The target is a SnoaL-like domain-containing protein from Actinomycetes: MQPTMVSGVPADYLHAINAGDLDAAVACFADDGYVNDARREFLGTAAVRRWIAKEMVGDHVRIDVREVLEHHGDLIIRGAYDGTFDKTNLPAELILTSYVSVRDEKIVSLVIIFTQPADY

The starting binder is a 72-residue minibinder: RRREFFEFFEQLKRVFLHMAERGVNPFMFEFIFEDMFQEYVFFFPVDDEIGEEFEEFFEEMLEIFERRRRRR

The site consists mostly of β-strands. Target residues Y34, I76, Y99, V111 and I113 offer nonpolar surface, accompanied by charged groups such as D32, R39, E41 and D74. The binder's first helix meets the region around target Y34, R39 and E41, while its second runs from target H71 past Y99 to Q116. All structures and outcomes described here are model predictions, untested by experiment.

## Step 1: F27M

F27M is predicted to be neutral. In the second helix, the binder's F27 rests against target H71 and H72, whereas the slimmer methionine keeps only H71. Binder Q11 also loses a hydrogen bond to target R39. An aromatic ring appears dispensable at position 27, but replacing it gains nothing, and the starting design remains the current lead.

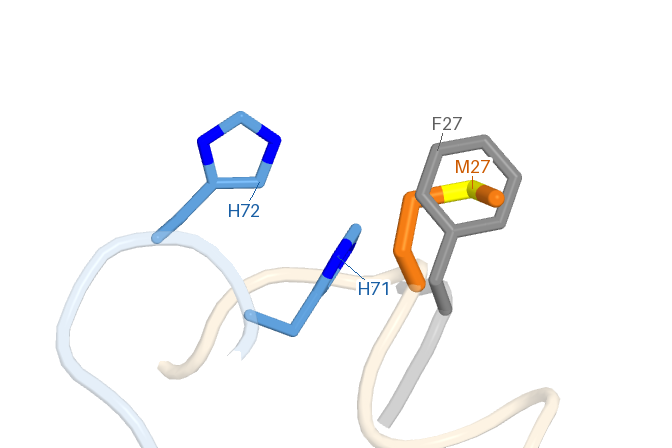
F27M beside target H71 and H72, with the old side chain in gray, the new one in orange and target residues in blue. These views use one predicted model apiece and draw its polar contacts as dashes; the discussion ignores those that don't recur across predictions.

## Step 2: V15L and M28F

Together, V15L and M28F are expected to enhance affinity. In the first helix, V15 only grazes the target, while the longer leucine reaches target Y34 and V111. In the second, phenylalanine keeps the methionine's contacts with target D74, I76 and Y99 and adds H71, L75 and V100. Both larger side chains plausibly bury more nonpolar surface, though their contributions cannot be separated. Both are carried forward.

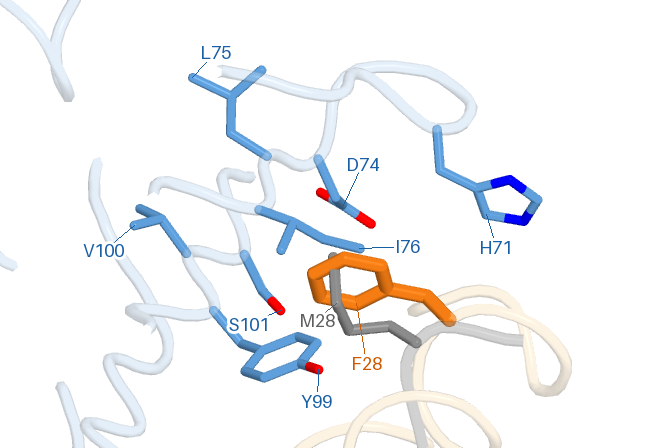
M28F among target H71, D74, L75, I76, Y99 and V100.

## Step 3: F5E, F31I and E34R

With F5E, F31I and E34R, predicted affinity increases. Binder positions 5 and 34 have no lasting contact with the target before or after. At position 31, in the second helix, isoleucine retains target I76 and Y99 but gives up H71, so a smaller hydrophobic group seems sufficient. The contacts do not explain the gain. All three changes join the current lead.

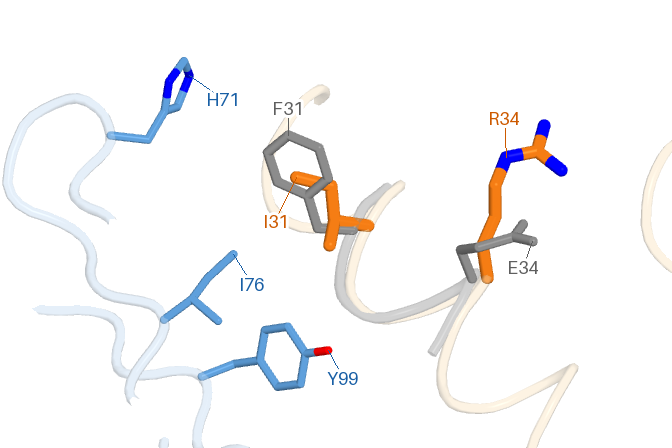
F31I and E34R, shown with target H71, I76 and Y99.

## Step 4: Q11E and F27Y

The combination of Q11E and F27Y leaves predicted affinity about the same. In the first helix, Q11 hydrogen-bonds to target N36 and the backbone of target R39; glutamate trades these bonds for a salt bridge with R39. Tyrosine at binder position 27 only brushes target H71, where phenylalanine sits against it. Gains and losses may cancel, and neither change is kept.

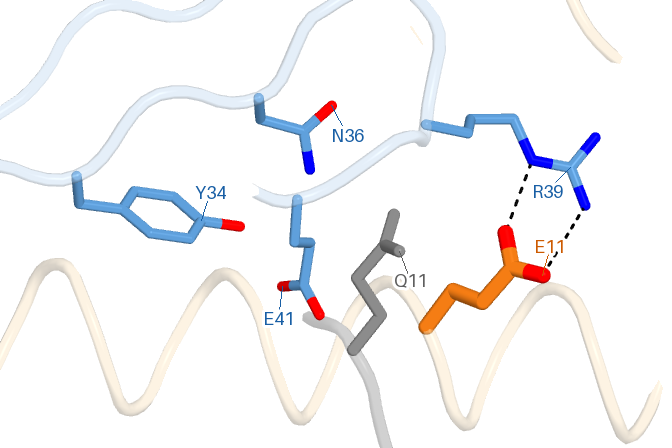
Q11E with target Y34, N36, R39 and E41.

## Step 5: F8E, R14S and F43K

A variant carrying F8E, R14S and F43K underperforms in silico. Glutamate replaces the packing of binder F8 on target R39 with a salt bridge, while serine reduces the salt bridge between binder R14 and target E41 to a hydrogen bond. Lysine at binder position 43 loses a faint contact with target F114. The new ion pair may not repay these losses, but no single change can be blamed. The current lead stands.

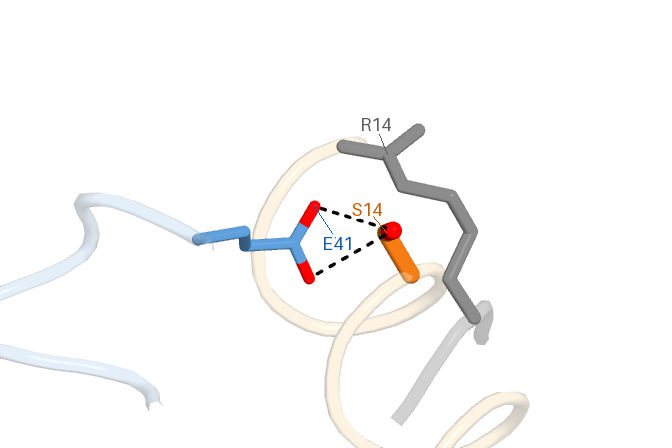
R14S opposite target E41.

## Step 6: V24L and I31P

V24L with I31P is predicted to be deleterious. Binder V24, in the loop between the first two helices, lightly touches target D74, S101 and R103, and binder I31 lies on target I76 and Y99. The variant has no reliable pose from which to read new contacts. Proline lacks a backbone NH and may distort the second helix, although leucine could also contribute. Both are dropped.

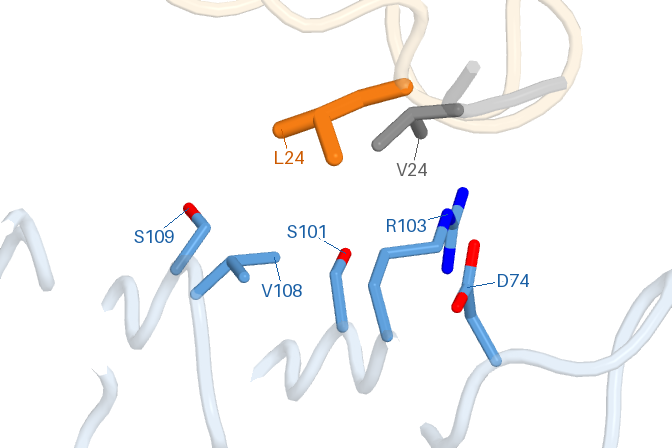
V24L near target D74, S101 and R103.

## Step 7: N25K

N25K is predicted to improve binding. The binder's loop asparagine only skims target H71, H72 and R103, whereas lysine forms a salt bridge with target D74. A long, positive side chain suits this acidic neighbor and may account for the gain, though contacts along the first helix shift too. K25 enters the current lead.

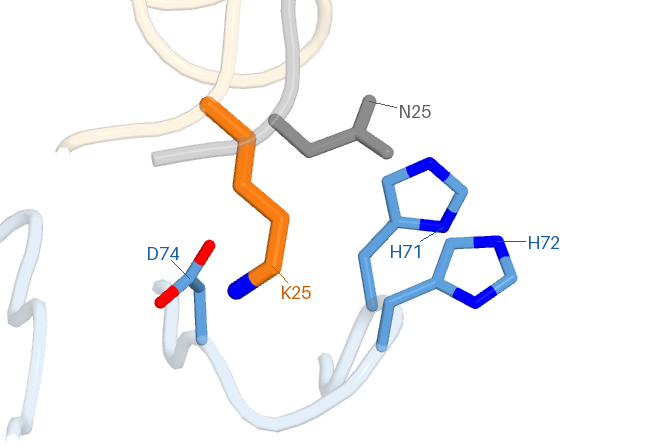
N25K with target H71, H72 and D74.

## Step 8: M36Y

M36Y is expected to reduce affinity sharply. In the second helix, methionine and tyrosine both lie against target R39 and I113. Further along, however, binder E39 loses target I113 and binder F43 loses target F114. The rigid ring may be harder to accommodate than flexible methionine in this design, and M36 is retained.

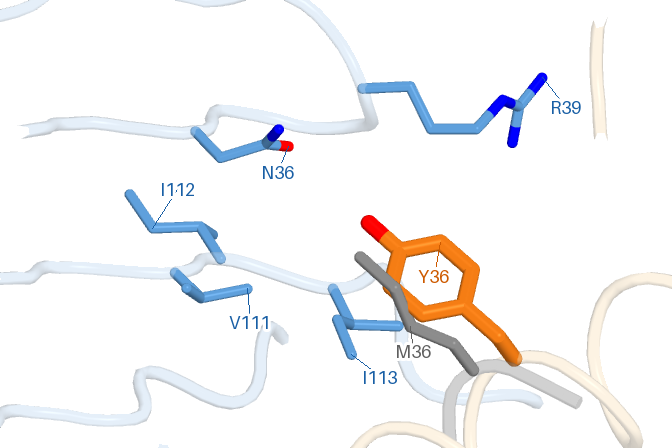
M36Y among target N36, R39, V111 and I113.

## Step 9: Q38N

With Q38N, predicted affinity decreases steeply. Binder Q38, in the second helix, has no persistent target contact, and the variant cannot be placed on the target with confidence. Asparagine is less favorable in helices than glutamine, but the contacts offer no explanation for so large an effect. The change is not adopted.

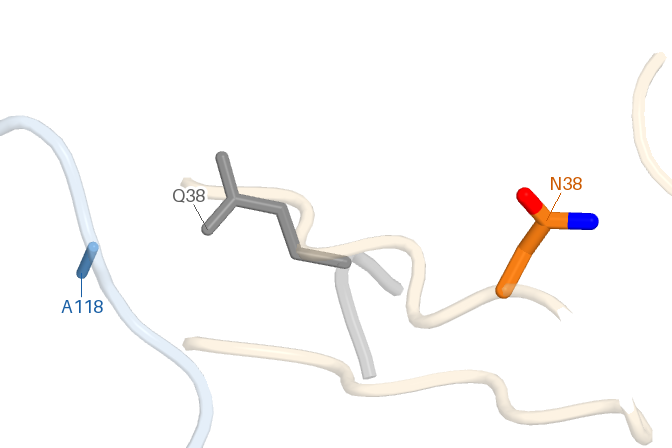
Q38N near target A118, with the variant laid onto the earlier design's pose.

## Step 10: F8H and F42W

F8H together with F42W is predicted to impair binding severely. Histidine at binder position 8 loses the phenylalanine's contact with target R39. Tryptophan at position 42, late in the second helix, stays against target Q116 and adds a hydrogen bond to it. Meanwhile, binder I32 and M36 lose target V111 and I113, respectively, which suggests a looser hydrophobic center. The pair is discarded.

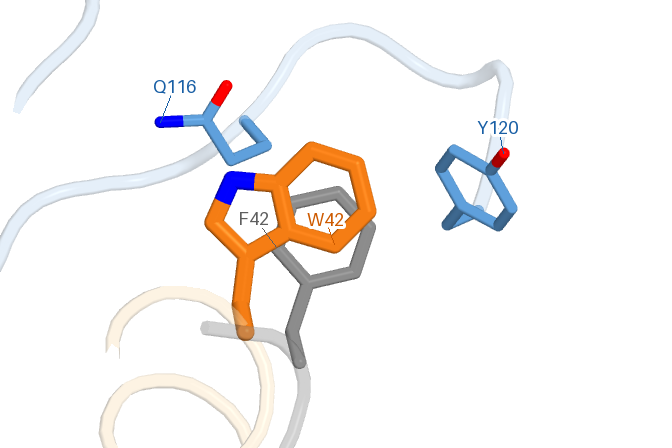
F42W beside target Q116 and Y120.

## Step 11: F8H

On its own, F8H underperforms in silico. Here histidine stays against target R39 and hydrogen-bonds to it, but binder Q11 loses its own bond to that arginine, and binder I32 again loses target V111. Phenylalanine may provide a better face for arginine to lie on than the smaller, more polar imidazole. F8 stays.

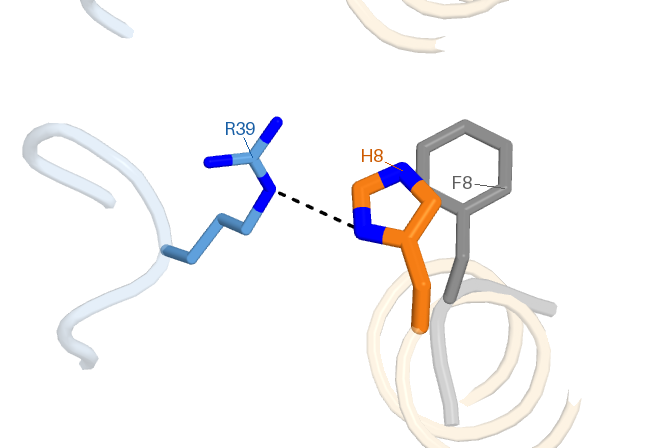
F8H next to target R39.

## Step 12: F33L and F42W

F33L with F42W is predicted to be strongly beneficial. Binder position 33 makes no regular target contact with either side chain. The broader tryptophan extends the packing at position 42 from target Q116 to P117, and proline is a good partner for an aromatic face. This may contribute, but F42W shows no benefit alongside F8H in step 10, and F33L could act indirectly, so the credit belongs to the pair. The salt bridge from binder K25 to target D74 disappears despite the gain. This variant becomes the current lead.

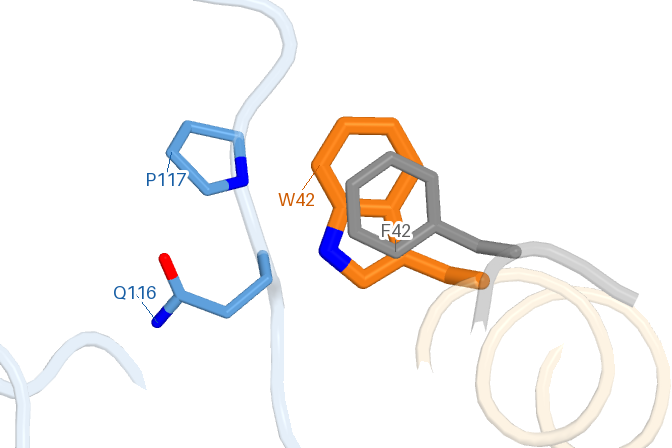
F42W against target Q116 and P117.

## Step 13: F8W and R14K

Predicted affinity decreases markedly with F8W and R14K. Lysine preserves the salt bridge from binder position 14 to target E41, but tryptophan fails to keep the contact of binder F8 with target R39. Binder Q11 and M36 also lose interactions with that arginine. Poorer packing around it is a plausible cause, although the lysine is not tested separately. Neither change is retained.

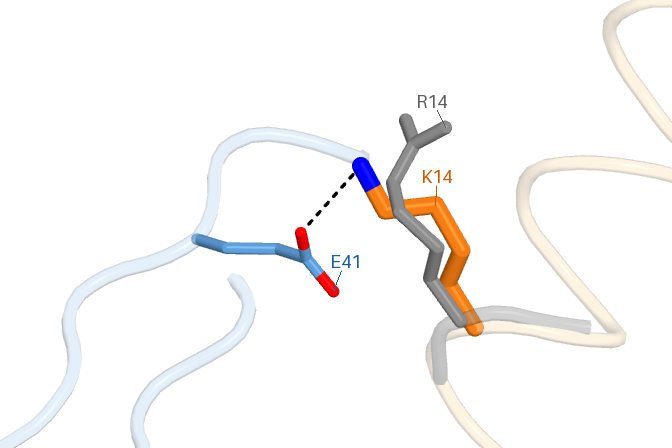
R14K facing target E41.

## Step 14: Q11E and M36Y

Q11E combined with M36Y is predicted to be neutral. Binder E11 turns a hydrogen bond with target R39 into a salt bridge, and binder Y36 lies on target R39 and I113 as methionine does. Binder Y40 gains contact with the arginine as F8 loses it. The heavy penalty of step 8 is absent, perhaps because of the glutamate or the changes adopted since. The current lead is unchanged.

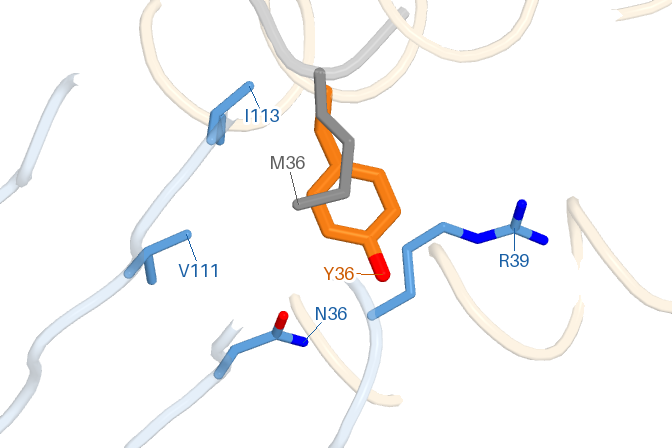
M36Y with target N36, R39, V111 and I113.

## Step 15: M36Y and Q38N

M36Y paired with Q38N is expected to reduce affinity. The tyrosine keeps target R39 and I113 and adds hydrogen bonds to target N36 and the backbone of R39, while binder position 38 stays clear of the target. Binder E39 loses target F114. Extra hydrogen bonds need not pay, since polar groups must shed water to form them, though the cause here is uncertain. Both changes are set aside.

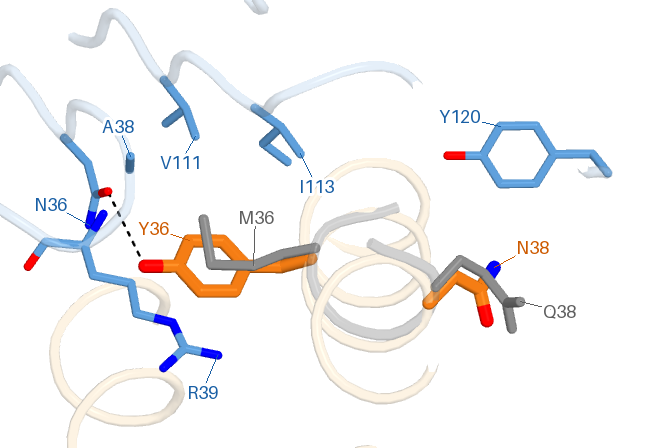
M36Y and Q38N, shown with target N36, A38, R39 and I113.

## Step 16: F8H

In the current lead, which now carries L33 and W42, F8H is predicted to be strongly deleterious. Histidine loses the phenylalanine's contact with target R39, and binder M36 parts from that arginine too. Binder K25 regains its salt bridge to target D74 without rescuing the design. As in step 11, phenylalanine appears the better partner for the arginine, and it is kept.

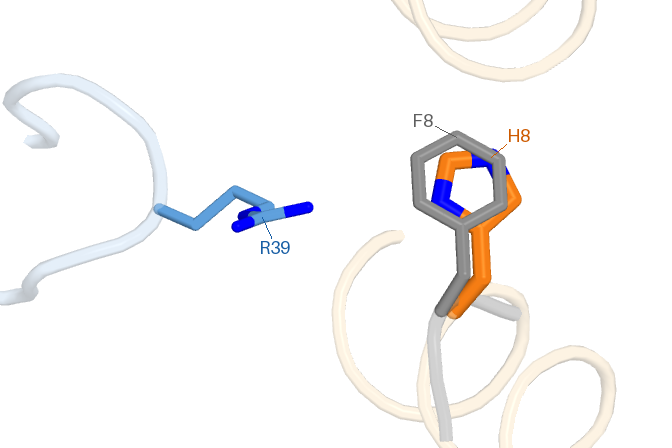
F8H and target R39.

## Step 17: R1S and Q38N

R1S with Q38N neither outperforms nor underperforms in silico. Neither the binder's N-terminal residue nor position 38 engages the target consistently, before or after, which fits the lack of effect. The current lead stays as it is.

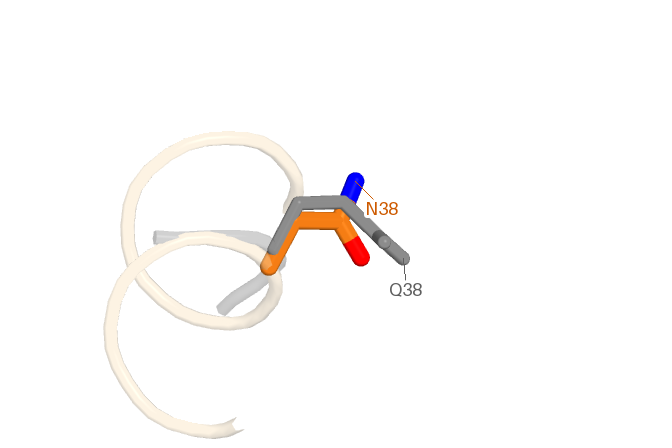
Q38N, with no target residue close enough to be drawn.

## Step 18: I32W

I32W is predicted to impair binding greatly. Binder I32 sits on target Y99 and V111, in the middle of the second helix's contact surface. With tryptophan, no dependable pose emerges. The indole is probably too bulky for this space, and isoleucine remains.

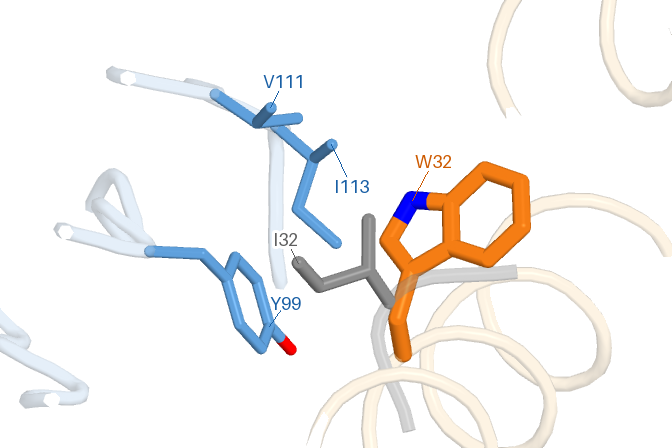
I32W among target Y99, V111 and I113.

## Step 19: Q38N

Q38N alone is predicted to be neutral in the current lead. Glutamine has no sustained target contact, and asparagine merely grazes target Q116. The contrast with step 9 suggests that tolerance depends on the rest of the binder, and the result points toward the tyrosine, alone or in combination, as the difficulty in step 15. The change is not carried forward.

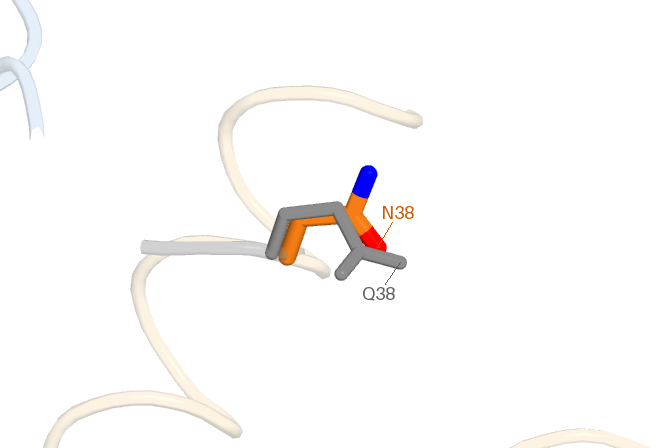
Q38N, with no target residue near enough to appear.

## The resulting design

The best design is that of step 12, carrying F5E, V15L, N25K, M28F, F31I, F33L, E34R and F42W. It far outperforms the starting binder in silico, and its interface is predicted with confidence.

Its sequence is: RRREEFEFFEQLKRLFLHMAERGVKPFFFEIILRDMFQEYVWFFPVDDEIGEEFEEFFEEMLEIFERRRRRR

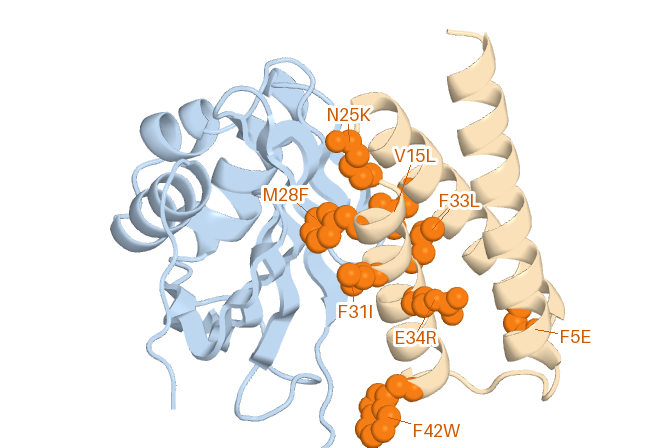
The final complex, with the target in pale blue, the binder in pale orange and side chains that differ from the start as orange spheres.

## What the target wants from a binder

The predictions favor a hydrophobic second helix laid across the strands: binder F28 on target I76 and Y99, a compact I32 on Y99 and V111, and a flexible M36 on R39 and I113. Binder D35 hydrogen-bonds to target Y99. At the far end, binder W42 covers target Q116 and P117, and F43 meets target F114. The support for F28 and W42 comes from their pairings with L15 and L33, respectively.

On the first helix, the predictions favor phenylalanine at position 8 against target R39, with L15 and H18 on target Y34. Polar partners complete the interface: binder Q11 and E39 engage target R39, binder R14 pairs with target E41, and binder R22 bonds to the backbone of target D32. Lysine at position 25 is favored when introduced, although its salt bridge to target D74 does not persist. Position 27 is more permissive.

The predictions argue against histidine at position 8, tryptophan at 32 and, less conclusively, glutamate or tryptophan at 8 and proline at 31. Tyrosine at 36 and asparagine at 38 are at best neutral. Throughout, a new hydrogen bond or salt bridge is no guarantee of higher predicted affinity, especially when neighboring packing is lost.